Nanobody designs against a nuclear transport factor 2 family protein

The target was a nuclear transport factor 2 family protein from Actinomycetes, possibly a single domain of it: MSESAESAEPAESAEAVGSKYAVAETCTRMAVHADRREWELLRGLFAEKVLLDYTSLTGGAPAQLTPQEIADAWSATLGGYDATQHLITNQLVETDGDRAVCTASFQATHRLATAHGTPLWTLGGDYRWELTRSGGRWLIHTVVMTATWGKGNQDLPVQAAARR

The starting binder was a nanobody, numbered sequentially along its chain: QVQLVESGGGLVQPRGSLRLSCAASGFKFGIGFMSWYRQAPGKEREMVSTINYFGDYTNYSDSVKGRFTISRDNAKNTVYLHMNSLKPEDTAVYYCNAVSMFGNPWGQGTQVTVSS

Computed backbone of the complex, before any changes:
């Protein structure tokens, strides 16, 4: 006999699932390429203009940047460390046509072997990415980083910057 | 064009007080950390104090702890160093440093002289 299944929410299509995977991978690649200093690959993830909101750490107002400006800033910021590692977890993706939002948790550990004090500093918090699909690829046009905690040598950013 | 301008230095007697200011301008983005360093003649530059953007982390060198206080006014992008109980050993050029996404500039310095 019959059974129809009742669903309060429609099942996601194969295309929607594939898009969510591609969006999540794109956002994760932002962290991977920054940590590996792969600046050309990093630039390829972004739209022509990107709203970057790191105000939870730096204050001020969000800035509109080109991909090259982002690569230059992060090269300078991260370049003072011997190593950085961003762990991206808890990705949640929502898509609506050619638009997407990805949220995640992160922990970013920075290492400077010559530090005064301990050589490690870890920043934790959340990311929000907003993306648009263009030319068959998802491109990031907004990045919001919300820093909520830190652990280790909180002077490390100052020490890394002072060496440059 | 990013600039840091220190002010408030001068000549002061032992056990006196001074307030240094460092105003930042030309930043496209906010400034996450602001720090004071000092350099006495013939010595290497040394950290004096640092503060993060929100003021919930501060640090001081042992030589100034308990006597100096760092603070910041984010509406003005200005950091302050309140120096109390000054000693001749505090005589130096005091420099401001900022850590930002678009550079880590230094100011030109302001002279503090504590007479003996």
């Amino acid at each position: 006999m019959s059974e129809s299944a009742e669903s309060a929410e429609p099942a996601e299509s194969a295309e929607a699932v594939g898009s969510k995977y591609a969006v999540a991978e794109t956002c994760t690649r932002m962290a991977v390429h920054a940590d590996r200093r792969e600046w050309e690959l990093l630039r390829g993830l972004f739209a022509e203009k990107v709203l970057l909101d790191y105000t939870s750490l730096t204050g001020g107002a969000p800035a509109q940047l080109t991909p090259q400006e982002i690569a230059d800033a992060w090269s300078a910021t991260l370049g003072g460390y011997d190593a950085t590692q961003h762990l991206i977890t808890n990705q949640l993706v929502e898509t609506d046509g050619d638009r997407a939002v990805c949220t995640a948790s992160f922990q970013a550990t920075h290492r400077l072997a010559t530090a005064h004090g301990t050589p490690l500093w870890t920043l934790g918090g959340d990311y929000r990415w907003e993306l648009t699909r263009s030319g068959g690829r998802w491109l990031i046009h907004t990045v919001v980083m919300t820093a909520t905690w830190g652990k280790g040598n909180q002077d490390l950013p100052v020490q890394a910057a002072a060496r440059r | 064009q990013v600039q840091l301008v220190e002010s408030g230095g001068g000549l002061v007697q032992p056990r006196g007080s001074l307030r240094l200011s460092c105003a930042a301008s030309g930043f496209k983005f906010g400034i996450g950390f602001m720090s004071w360093y000092r350099q006495a003649p013939g010595k290497e530059r040394e950290m004096v104090s640092t503060i993060n953007y929100f003021g919930d982390y501060t640090n001081y060198s042992d030589s100034v702890k308990g006597r100096f206080t760092i603070s910041r006014d984010n509406a003005k992008n200005t950091v302050y160093l309140h120096m109390n109980s000054l000693k001749p050993e505090d005589t130096a050029v005091y420099y401001c440093n900022a850590v930002s996404m678009f550079g880590n500039p230094w100011g030109q310095g302001t002279q503090v002289t504590v007479s003996s």

All structures and binding changes reported here are computational predictions, not experimental observations.

Taken as a whole, the F29L, G30Y and F33Y design was predicted to bind less tightly than its parent, the starting nanobody. In the parent's CDR1, Phe29 lay against target Ala63, Gly30 made a backbone hydrogen bond with target Gly59, and Phe33 rested on target Pro157 and Val158. The variant could not be placed reliably, and no single change could be blamed.

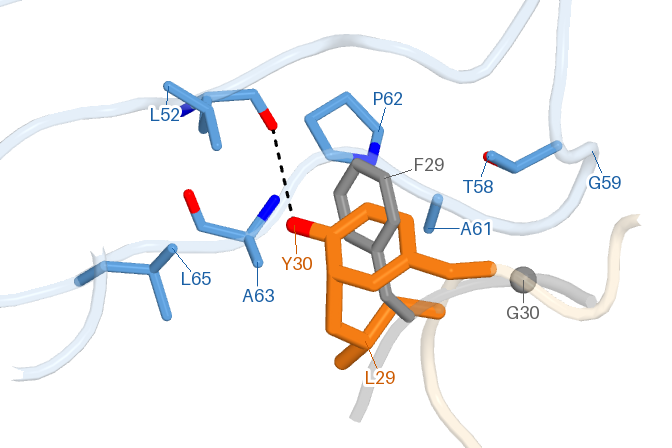
G30Y and F29L near target Gly59 and Ala63, with old side chains gray, new ones orange and target residues blue. Here and below, any dashes link polar atoms that lie close in one sampled model; the text goes by what most predictions agree on, which may be fewer bonds.

The next change was N59I, and the modelled hold on the target was far looser. Asn59 in CDR2 had hydrogen bonded to target Asp155, which isoleucine's side chain cannot do. That loss may have mattered in this parent, though the variant had no dependable pose to check.

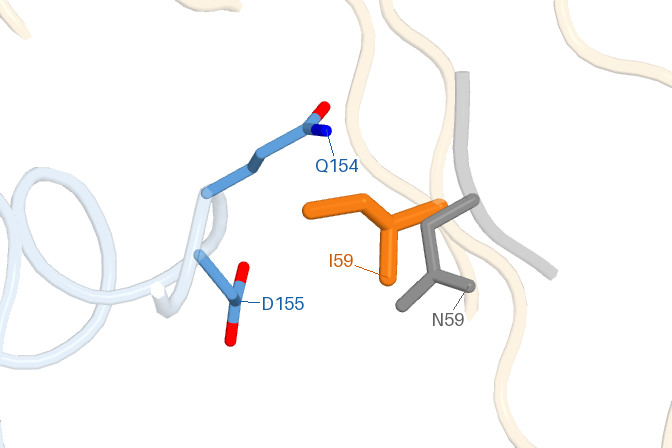
N59I beside target Gln154 and Asp155.

According to the structural model, S35N, Y53K and F54L together greatly decreased binding. Binder Ser35 had only grazed target Val158, while the CDR2 rings covered a stretch of target helix and loop, Tyr53 at Thr58 and Gly59, and Phe54 at Ser56 and Leu57. Removing both rings plausibly cost packing, but the new arrangement was unresolved.

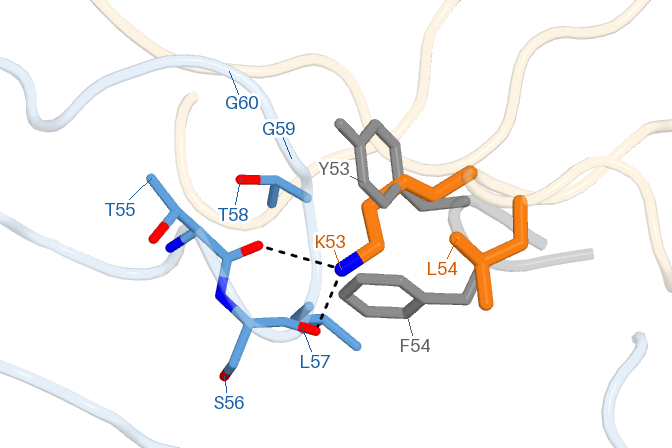
Y53K and F54L along target Ser56 to Gly59.

Carrying I31N, F33Y and F102R, the nanobody was predicted to be a much weaker binder. Ile31 had bonded to target Thr58 backbone to backbone, Phe33 had covered target Pro157 and Val158, and Phe102 in CDR3 had met target Leu65 and Ala73. Each change added polarity, perhaps unwelcome on this largely nonpolar surface, and no credible pose emerged.

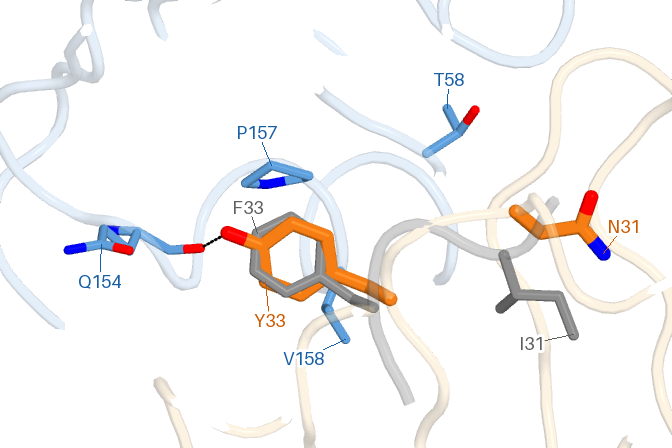
F33Y and I31N near target Thr58, Pro157 and Val158.

The binder was next altered by F33A, and its computed grip loosened. The ring had spanned target Pro157 and Val158, whereas alanine only brushed Val158. A new contact between binder Trp106 and target Ala162 evidently did not replace that hydrophobic cover.

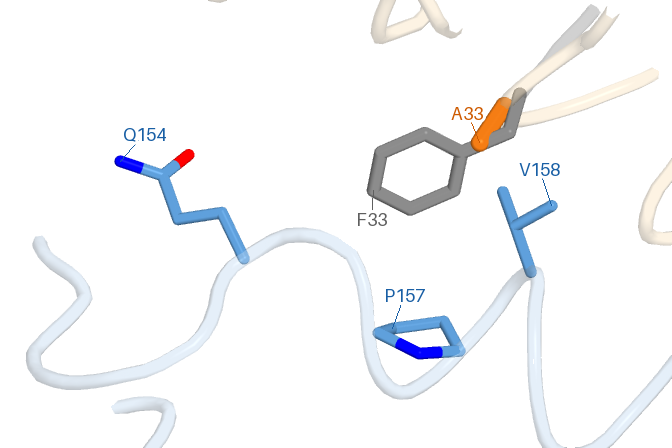
F33A opposite target Pro157 and Val158.

The short version for F29A was that binding was likely better. Phe29 had leaned on target Ala63, while Ala29 scarcely reached target Ala61, and binder Met101 lost contact with target Tyr54. These contacts did not explain the gain. The design became the parent.

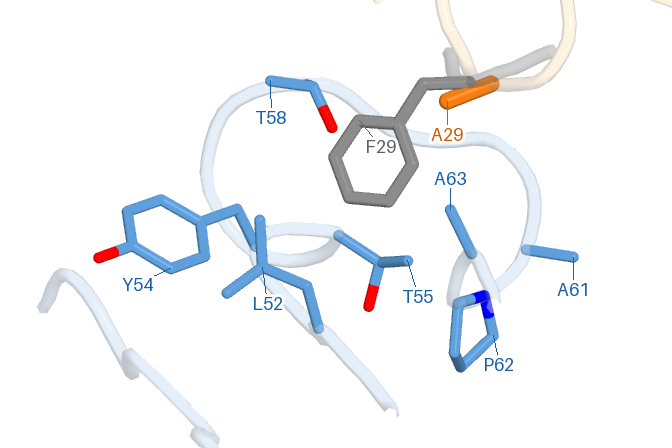
F29A near target Ala61 and Ala63.

Taken alone, Y53H was expected to bind less tightly than this parent. Both rings lay against target Thr58 and Gly59, but tyrosine's hydrogen bond to the target Gly60 backbone gave way to one from histidine to the Thr58 backbone. Binder Met101 regained target Tyr54. The shorter ring may have fitted less well in this setting, and Tyr53 stayed.

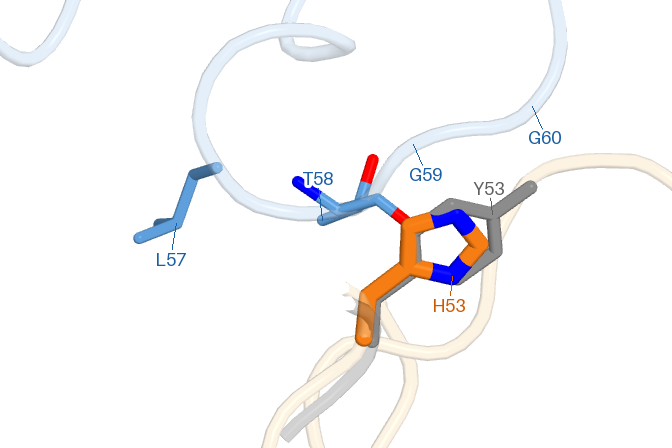
Y53H beside target Thr58, Gly59 and Gly60.

The next changes were G32F, M101F and F102M, and the predicted hold was tighter. Gly32 in CDR1 had hardly met target Thr58, but Phe32 reached target Leu57, Thr58, Trp121 and Pro157. In CDR3, Met101 had touched only target Leu52, while Phe101 added target Tyr54, Ala73 and Trp74. Met102 gave up Phe102's contacts with target Ala63 and Leu65, and binder Val99 left target Val158. The new hydrophobic packing probably outweighed those losses, although the credit could not be divided. All three changes were carried forward.

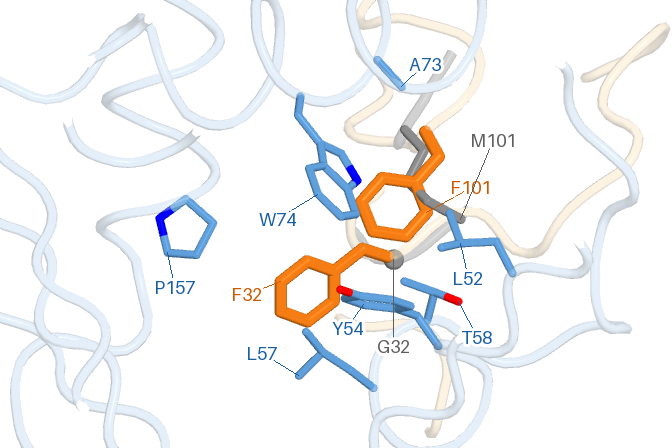
M101F and G32F among target Leu52, Tyr54, Leu57, Thr58, Ala73, Trp74 and Pro157.

According to the model, N59I on this new parent sharply decreased binding. Ile59 still touched target Asp155 but lacked asparagine's hydrogen bond. Binder Phe32 traded target Trp121 and Pro157 for Thr77, and binder Tyr53 lost its bond to target Gly60. Apparently nothing here made up for the missing polar contact.

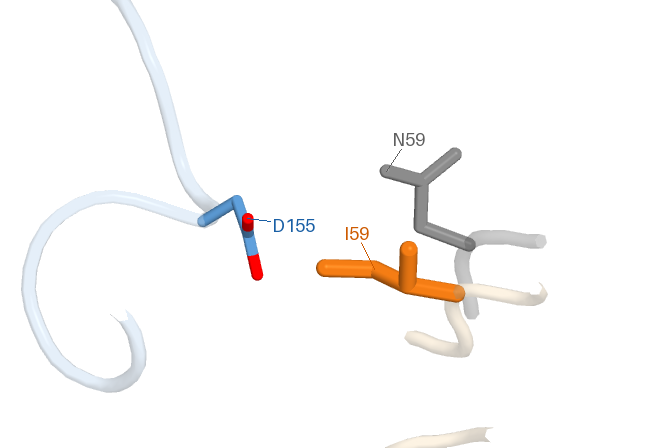
N59I beside target Asp155.

Carrying N52M, Y53H and Y57S in CDR2, the nanobody was probably a far weaker binder in the model. Met52 reached target Pro157, where Asn52 had no stable partner. His53 added target Leu57 but lost the Gly60 bond. Binder Phe54 left target Ser56 for Leu123, Ala147 and Trp149, while binder Phe32 and Asn104 lost target Trp121 and Ala161, respectively. Tyr57 had covered target Gln154 and Asp155 and hydrogen bonded to the latter, whereas Ser57 merely skimmed Gln154, a possible cause of the drop.

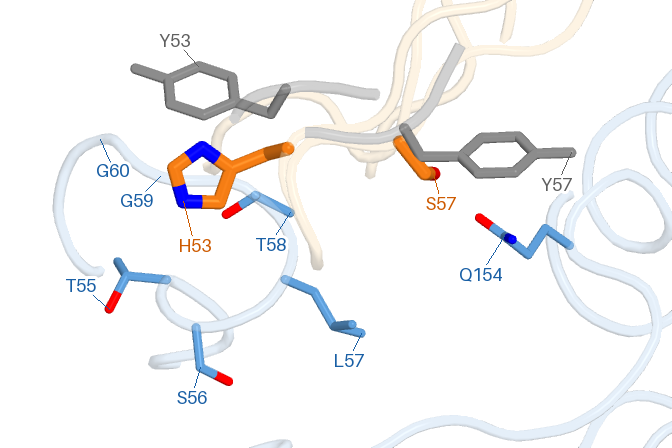
Y53H and Y57S near target Leu57, Thr58, Gly59 and Gln154.

The binder was then altered by S35F, and its predicted grip loosened greatly. Ser35 sat at the fringe of target Val158. A phenyl ring may have been too bulky there, but the variant gave no trustworthy pose to confirm it.

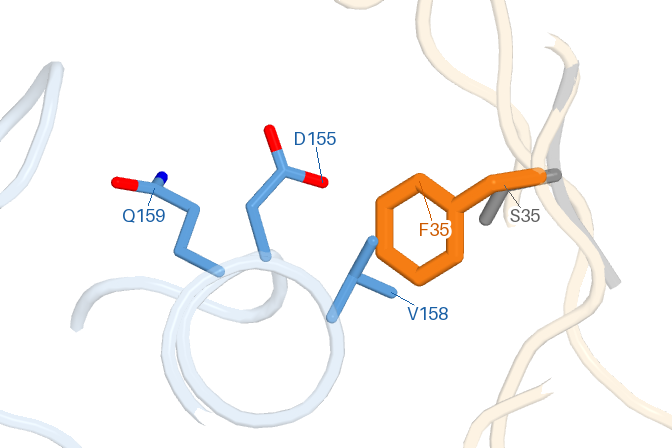
S35F, laid onto the parent's pose, near target Asp155, Val158 and Gln159.

For Y57S by itself, the short version was that binding was likely much worse. Serine hydrogen bonded to target Gln154 but lost tyrosine's packing and its bond to target Asp155. Binder Phe32 also left target Trp121 and Pro157, and binder Tyr53 lost its Gly60 bond. A hydroxyl without the ring's reach and surface seemed insufficient.

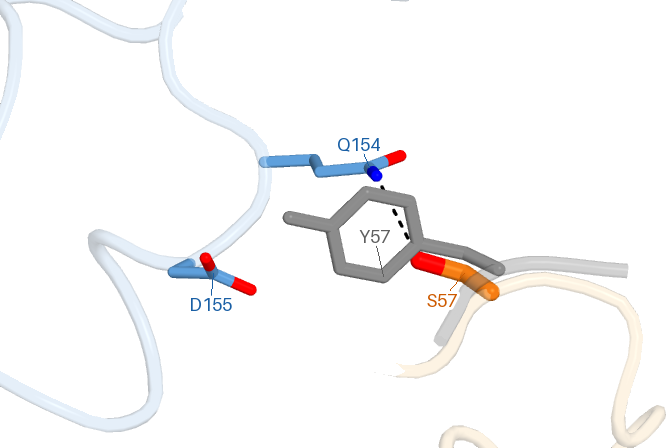
Y57S beside target Gln154 and Asp155.

Taken alone, F101W was expected to bind about as tightly as the parent. Tryptophan kept the contacts with target Leu52, Tyr54 and Ala73 and exchanged Trp74 for Thr77. The patch seemed to accept a larger ring without rewarding it, so Phe101 stayed.

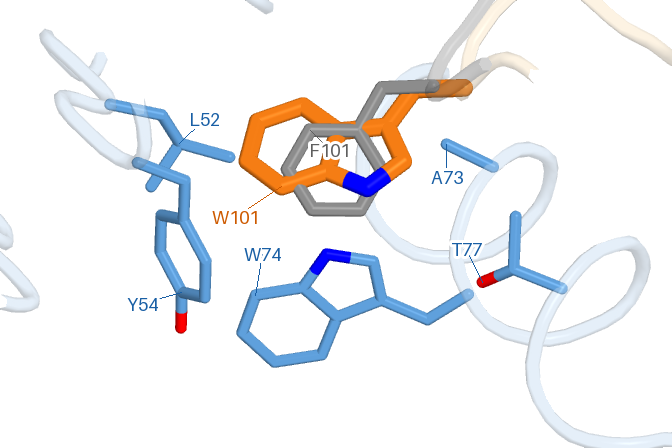
F101W against target Leu52, Tyr54, Ala73, Trp74 and Thr77.

The next changes were N52M, Y53H and F101M, and the computed hold was about the same. Met52 again reached target Pro157, and His53 gained target Leu57 while losing the Gly60 bond. Met101 kept target Leu52, Tyr54 and Ala73 but not Trp74. The binder shifted, bringing its Lys28 and Ala29 onto target Leu65. Its Phe54 moved from target Ser56 to Trp121, while its Phe32 left Trp121 and Pro157. Gains and losses apparently balanced, and the parent was retained.

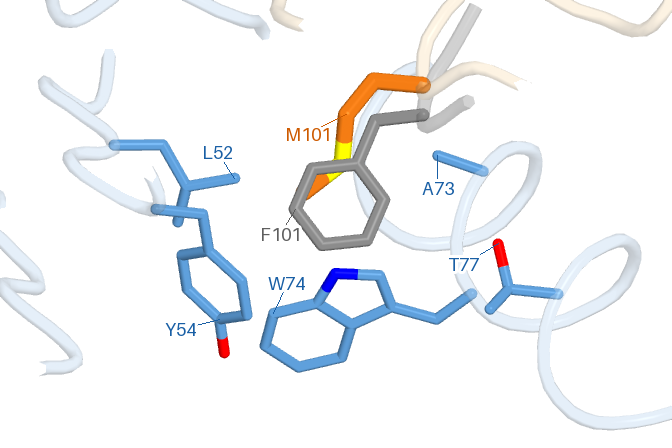
F101M near target Leu52, Tyr54, Ala73 and Trp74.

According to the model, N52M, Y53H and N59I together increased binding. Unlike Asn52, Met52 engaged target Gln154 and Pro157. His53 lay along target Leu57 to Gly59, without the Gly60 bond. Ile59 lost the hydrogen bond to target Asp155 but packed against both Asp155 and Val158. The pose shifted, and the binder's Ala29 backbone bonded to target Thr58. Binder Phe54 again moved from target Ser56 to Trp121, and Phe32 exchanged target Trp121 and Pro157 for Thr77. Y53H and N59I had each fared worse alone in earlier parents, so their value probably depended on the combination and its new pose. This design became the parent.

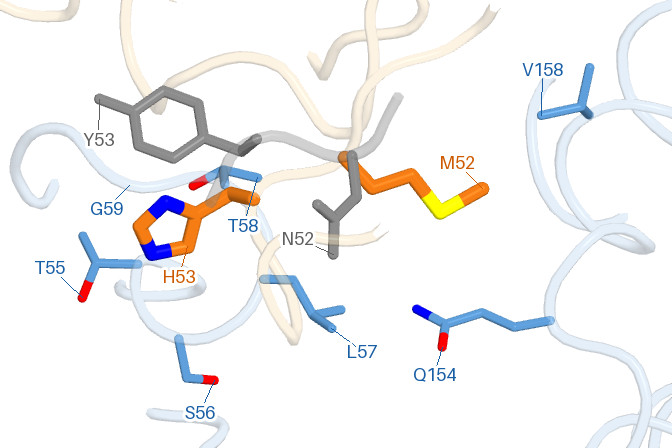
Y53H and N52M near target Leu57, Thr58, Gly59 and Gln154.

Carrying K28T, F101K and N104K, the nanobody was predicted to be a much weaker binder. Lys28 had formed a salt bridge with target Glu69, Phe101 had covered target Leu52, Tyr54, Leu65, Ala73 and Trp74, and Asn104 had lightly touched target Ala76. Losing the salt bridge and putting a charge on a hydrophobic patch were both plausible causes, but no reliable pose was found.

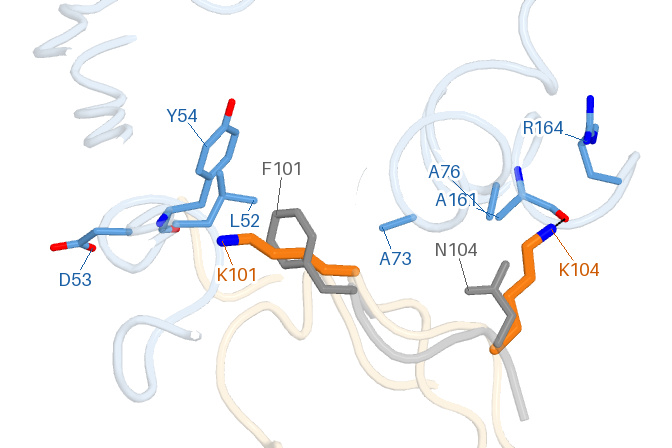
F101K and N104K near target Leu52, Tyr54, Ala73 and Ala76.

The best design carried F29A, G32F, N52M, Y53H, N59I, M101F and F102M. It had a confidently modelled interface and was predicted to bind far better than the starting nanobody: QVQLVESGGGLVQPRGSLRLSCAASGFKAGIFFMSWYRQAPGKEREMVSTIMHFGDYTIYSDSVKGRFTISRDNAKNTVYLHMNSLKPEDTAVYYCNAVSFMGNPWGQGTQVTVSS

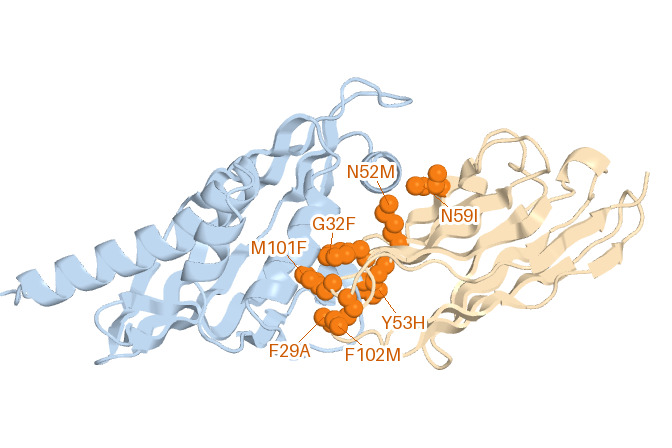
The final complex, with the target pale blue, the binder pale orange and side chains that differ from the start as orange spheres.

Overall, the predictions favored hydrophobic cover with a few polar anchors. Binder Phe33 suited target Pro157 and Val158, and Phe32 suited Leu57, Thr58 and Thr77. Binder Phe54 met target Leu57, Trp121, Leu123, Ala147 and Trp149. Position 101 suited a large nonpolar side chain facing target Leu52, Tyr54 and Ala73, with tryptophan no better than phenylalanine. Binder Tyr57 anchored target Gln154 and Asp155, Lys28 paired with target Glu69, and alanine was preferred to phenylalanine at 29. Met52, His53 and Ile59 were favored as a set. The predictions argued against shrinking binder residues 33 or 57, adding bulk at 35, or making Y53H or N59I alone, and less directly against putting charges on the target's hydrophobic patches.